# Mutational analysis of a minibinder against a leucine rich repeat variant

The surface covered by the binder, on a leucine rich repeat variant from Microlunatus, was largely helical, with exposed tryptophans set among charged and small polar side chains. All structures and binding effects described here were computed, and none is an experimental finding.

Target sequence: MPYFLGVCGGYDAAGPARLRKVGGVSCISFLSPEQRATLGQVTCELSPEEVRAAHPMPPVTDGTLARIRLLARNPDPLIRAAAASKRQAPAETLDALSRDADLTVRSSVARNESASAEVLRRLAGDPSAQVRGWVAANRACPRELLEKLAGDPDETVRKVVDWAFAWA

Starting sequence of the 77-residue binder: SKKIDEMEEKSLEFLAQNGDPDATEALKEAIEEIMSHPDFDEMSDEEIEYLLRDAMAEILMGPVERRERDDDDDDDQ

## The binder's helical face and its periphery

The first step, p.Ala30Lys, changed a helix 2 residue with no stable target contact. The variant was predicted to bind about as well as the starting design. The lysine likewise found no lasting partner, and the mutation was set aside.

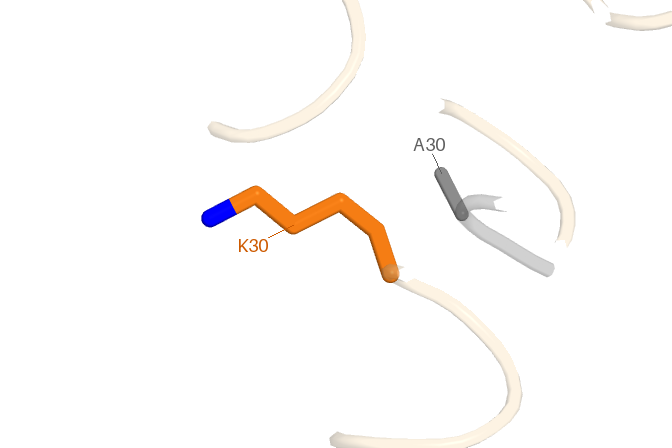
The p.Ala30Lys site, with the old side chain gray and the new one orange; target residues, blue in other close-ups, were too distant to draw. Each close-up shows one of several predicted models, with close polar atoms joined by dashes; the discussion ignores those that don't recur across predictions.

In helix 1, p.Phe14Tyr altered a ring lying against target Asp162 and Trp163. The modelled interaction was preserved. Tyrosine hydrogen-bonded to Asp162 and still met Trp163, but binder Leu60 left target Lys159, possibly offsetting the new bond. Phenylalanine was retained.

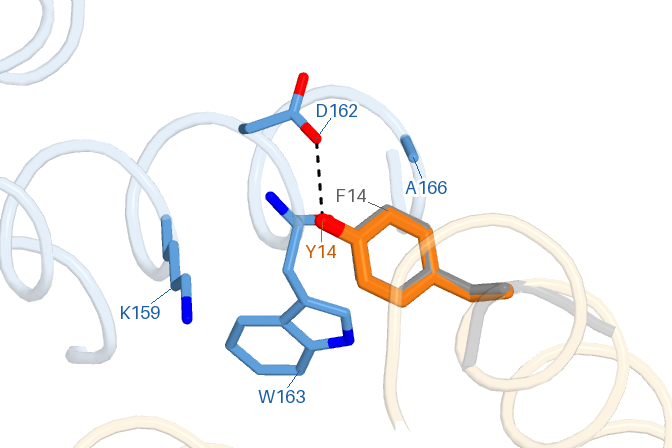
The p.Phe14Tyr site beside target Lys159, Asp162 and Trp163, with the old binder superposed on the new pose.

The helix 3 pair p.Tyr50Val + p.Arg53Met replaced a tyrosine touching target Glu113 and an arginine that hydrogen-bonded to the backbone of target Ala137 while contacting Arg139, Trp163 and Trp167. Predicted affinity held. Valine only grazed the target, whereas methionine kept the arginine's packing without its hydrogen bond, suggesting that this bond was dispensable. Neither mutation was kept.

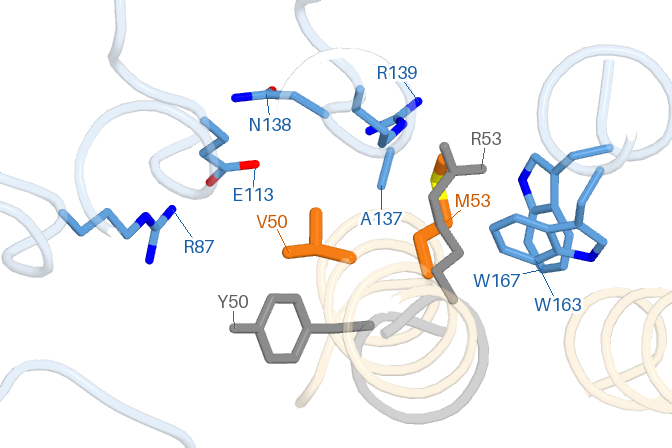
The p.Tyr50Val + p.Arg53Met sites with target Glu113, Ala137, Arg139, Trp163 and Trp167.

Next, p.Glu47Asp shortened a helix 3 side chain that had no persistent target partner. The variant performed on par with the starting design in the predictions and was not adopted. Aspartate kept the charge and was equally unengaged.

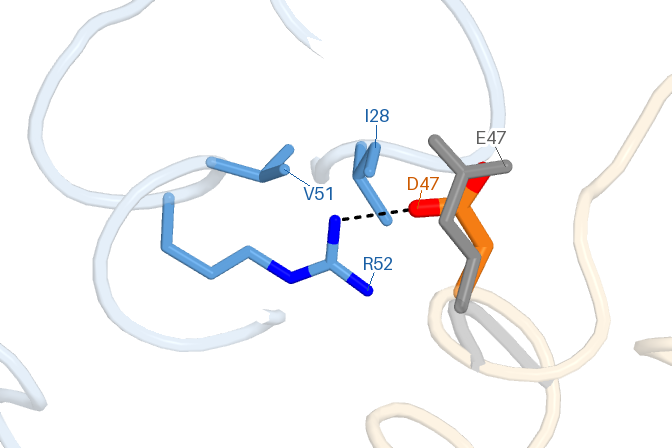
The p.Glu47Asp site near target Ile28, Val51 and Arg52, with the old binder superposed on the new pose.

The mutation p.Leu52Ala trimmed a helix 3 residue that brushed target Trp167. Computed binding was about equal, so leucine stayed. Alanine settled against Trp167 in a shifted pose, implying that a large side chain was unnecessary here.

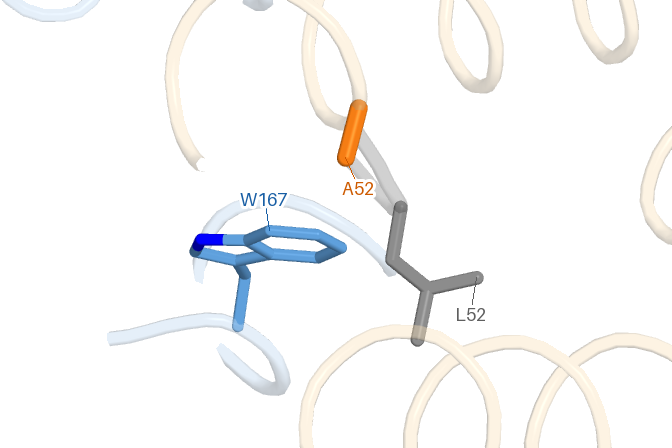
The p.Leu52Ala site beside target Trp167.

Further along helix 3, p.Ala57Arg + p.Leu60Lys replaced an alanine resting on target Trp134 and a leucine contacting target Lys159, Val160 and Trp163. The predicted interaction was greatly weakened, and the pair was discarded. No reliable pose emerged. Long cationic side chains may have suited this largely hydrophobic patch poorly, although their separate effects were unresolved.

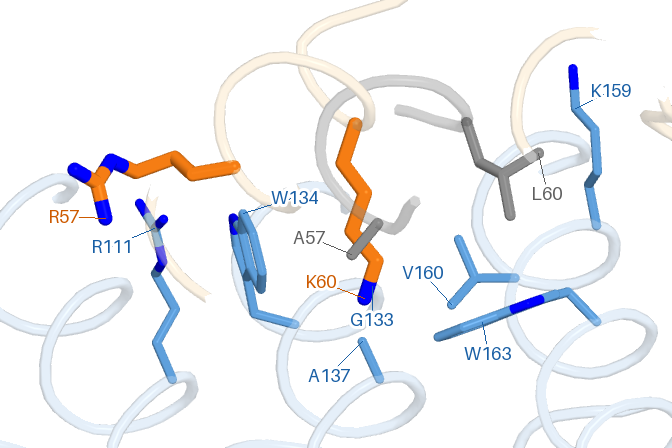
The p.Ala57Arg + p.Leu60Lys variant superposed on the earlier pose, with target Trp134, Lys159, Val160 and Trp163.

## Helix 1 and the binder's loops

The step p.Ser11Gln + p.Ala30Lys changed a helix 1 serine in marginal contact with target Trp167, together with the unengaged helix 2 alanine. Predicted affinity increased, making this the best design so far. Binder Gln11 hydrogen-bonded to target Trp163 and lay against Trp167, although binder Lys10 lost its bond to the Trp167 backbone. Because p.Ala30Lys alone had been neutral and still made no stable contact, glutamine probably supplied the gain. Both mutations were carried forward.

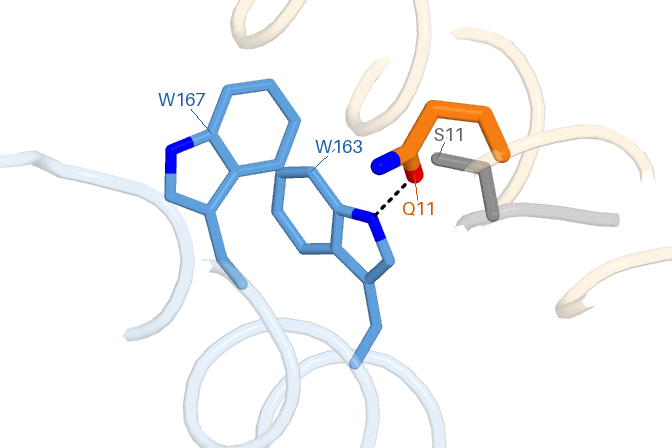
The p.Ser11Gln site with target Trp163 and Trp167.

The loop mutation p.His37Leu replaced a residue without a regular target partner. The variant was computed to perform on par with the best design so far and was dropped. Leucine also stayed clear of the target, which plausibly explained the indifference.

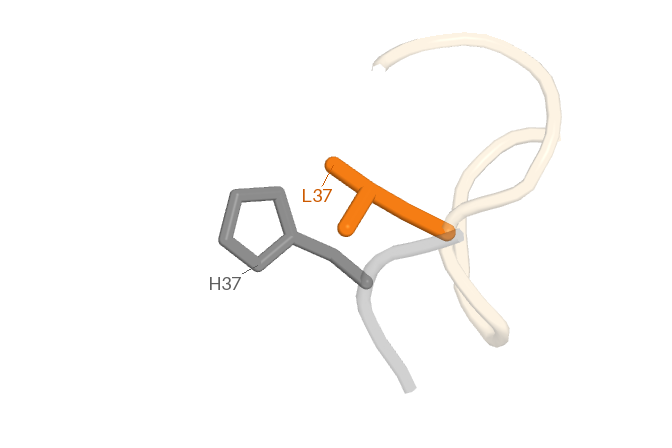
The p.His37Leu site, with no target residue near enough to draw.

With p.Gln11Asn, the amide spanning target Trp163 and Trp167 became one methylene shorter. The variant was predicted to bind less well, and glutamine was kept. Asparagine made both contacts, but the pose shifted and binder Ala57 lost touch with Trp163. The shorter side chain may have maintained its bond at the expense of fit elsewhere.

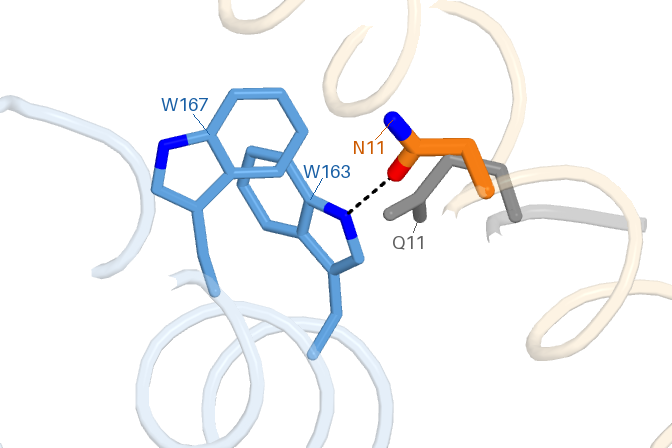
The p.Gln11Asn site with target Trp163 and Trp167.

In the loop following helix 3, p.Val64Ile enlarged a residue lacking sustained target contact. The modelled interaction was strengthened, and the mutation was adopted. Isoleucine reached target Thr104, Ser107 and Trp134. Its extra carbon probably helped bury this surface, outweighing losses that included the packing of binder Asp54 and Glu58 against Trp134.

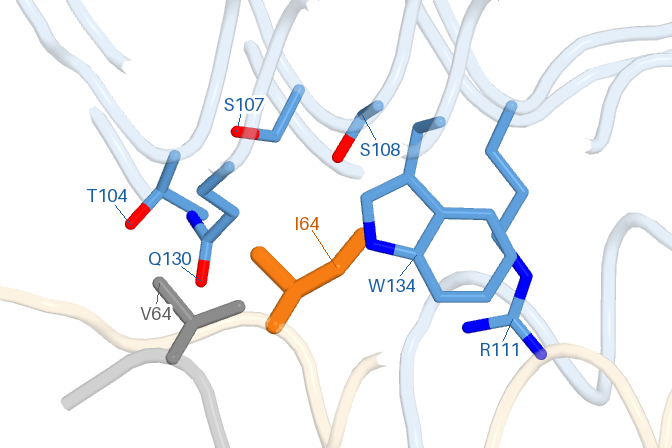
The p.Val64Ile site with target Thr104, Ser107 and Trp134, the old binder superposed on the new pose.

The mutation p.Gln11Asp put a carboxylate in place of the amide contacting target Trp163 and Trp167. Predicted affinity decreased, and the change was rejected. Aspartate hydrogen-bonded to both tryptophans, but binder Glu49 lost its bond to Trp167 and binder Arg53 its packing there. As with asparagine, short reach may have been costly, perhaps compounded by partial burial of a charge.

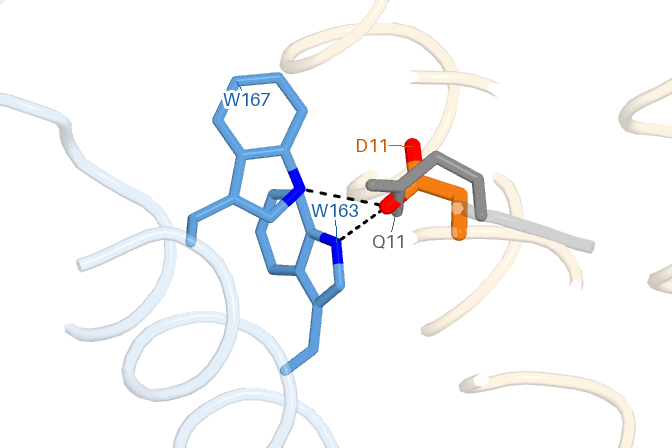
The p.Gln11Asp site with target Trp163 and Trp167.

Next, p.Ile64Glu replaced the loop residue covering target Thr104, Ser107 and Trp134. In the predictions, the variant performed worse than the best design so far, so isoleucine remained. Glutamate held no stable contact, presumably because its charge favored solvent over this uncharged patch.

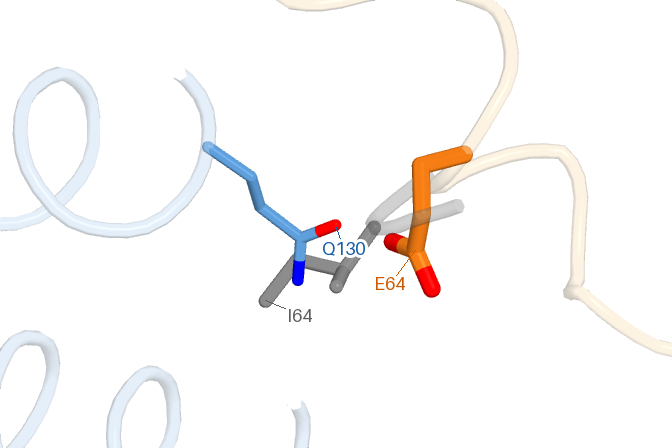
The p.Ile64Glu site near target Gln130, with the old binder superposed on the new pose.

## Around the target's tryptophans

The step p.Arg53Phe exchanged the helix 3 arginine, bonded to the backbone of target Ala137 and lying against Trp163, Trp167 and the like-charged Arg139. The variant was predicted to bind more weakly and was not kept. Phenylalanine touched all of these and target Ala164, but binder Gln11 lost its hydrogen bond to Trp163. Since flexible methionine had been tolerated in an earlier pair, the rigid ring was a likelier cause than loss of the arginine's own bond.

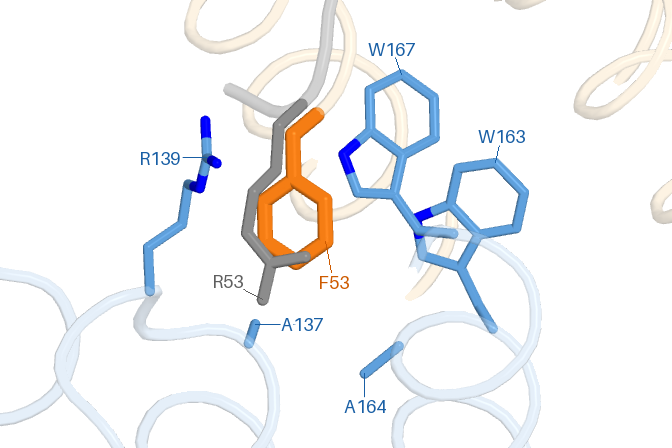
The p.Arg53Phe site with target Ala137, Arg139, Trp163, Ala164 and Trp167, the old binder superposed on the new pose.

In p.Gln11Arg, a longer, cationic residue replaced the glutamine engaging target Trp163 and Trp167. The computed interaction was severely weakened, and glutamine again stayed. Arginine touched Trp167 without bonding to Trp163, and the binder adopted a different pose, suggesting that the site could not accommodate its size or charge.

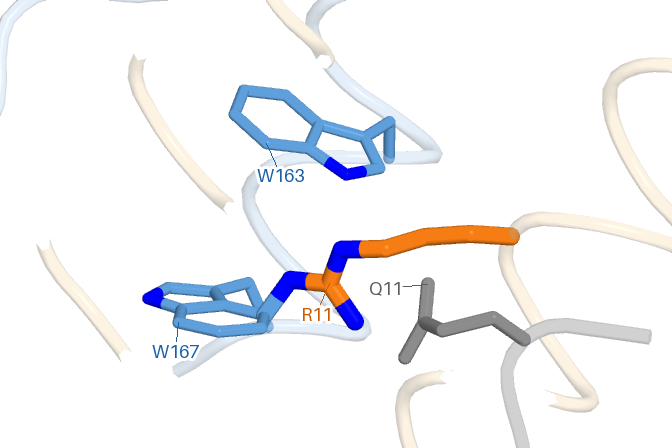
The p.Gln11Arg site with target Trp163 and Trp167.

At the end of helix 3, p.Met61Val shortened a residue contacting target Gln130, Gly133, Trp134 and Val160. Predicted affinity increased, and the mutation was adopted. Valine kept the same partners, while the backbones of binder Gly62 and Pro63 gained hydrogen bonds to target Trp134 and Gln130, respectively. The compact side chain probably let the loop settle closer, even though binder Arg66 approached the like-charged target Arg111.

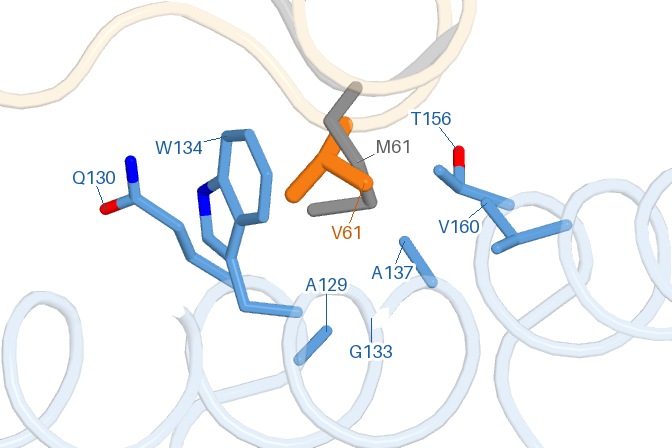
The p.Met61Val site with target Gln130, Gly133, Trp134 and Val160.

## The interface as a whole

The best design overall carried p.Ser11Gln + p.Ala30Lys + p.Met61Val + p.Val64Ile. It was predicted to bind far better than the starting design, through a confidently modelled interface.

Final sequence: SKKIDEMEEKQLEFLAQNGDPDATEALKEKIEEIMSHPDFDEMSDEEIEYLLRDAMAEILVGPIERRERDDDDDDDQ

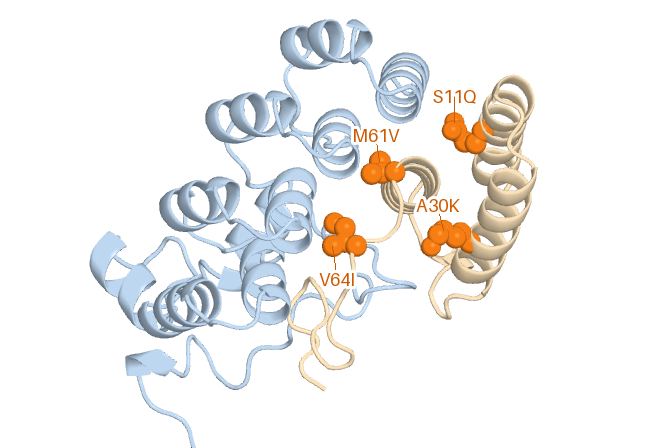
The final complex, with the target pale blue, the binder pale orange and the side chains differing from the start as orange spheres.

The predictions favored a binder fitted closely around target Trp134, Trp163 and Trp167. On the binder, this meant a neutral amide with glutamine's reach at position 11, compact hydrophobic valine at 61, isoleucine's added bulk at 64, and a flexible side chain at 53. Binder Met7, Phe14, Met56, Ala57 and Leu60 provided further nonpolar cover, while Asp54 and Glu58, never mutated, formed salt bridges with target Arg111.

The predictions disfavored shorter or charged replacements at binder position 11, phenylalanine at 53, glutamate at 64, and paired positive charges at 57 and 60. An additional hydrogen bond did not by itself improve modelled binding; a side chain apparently also had to suit the fit of its neighbors.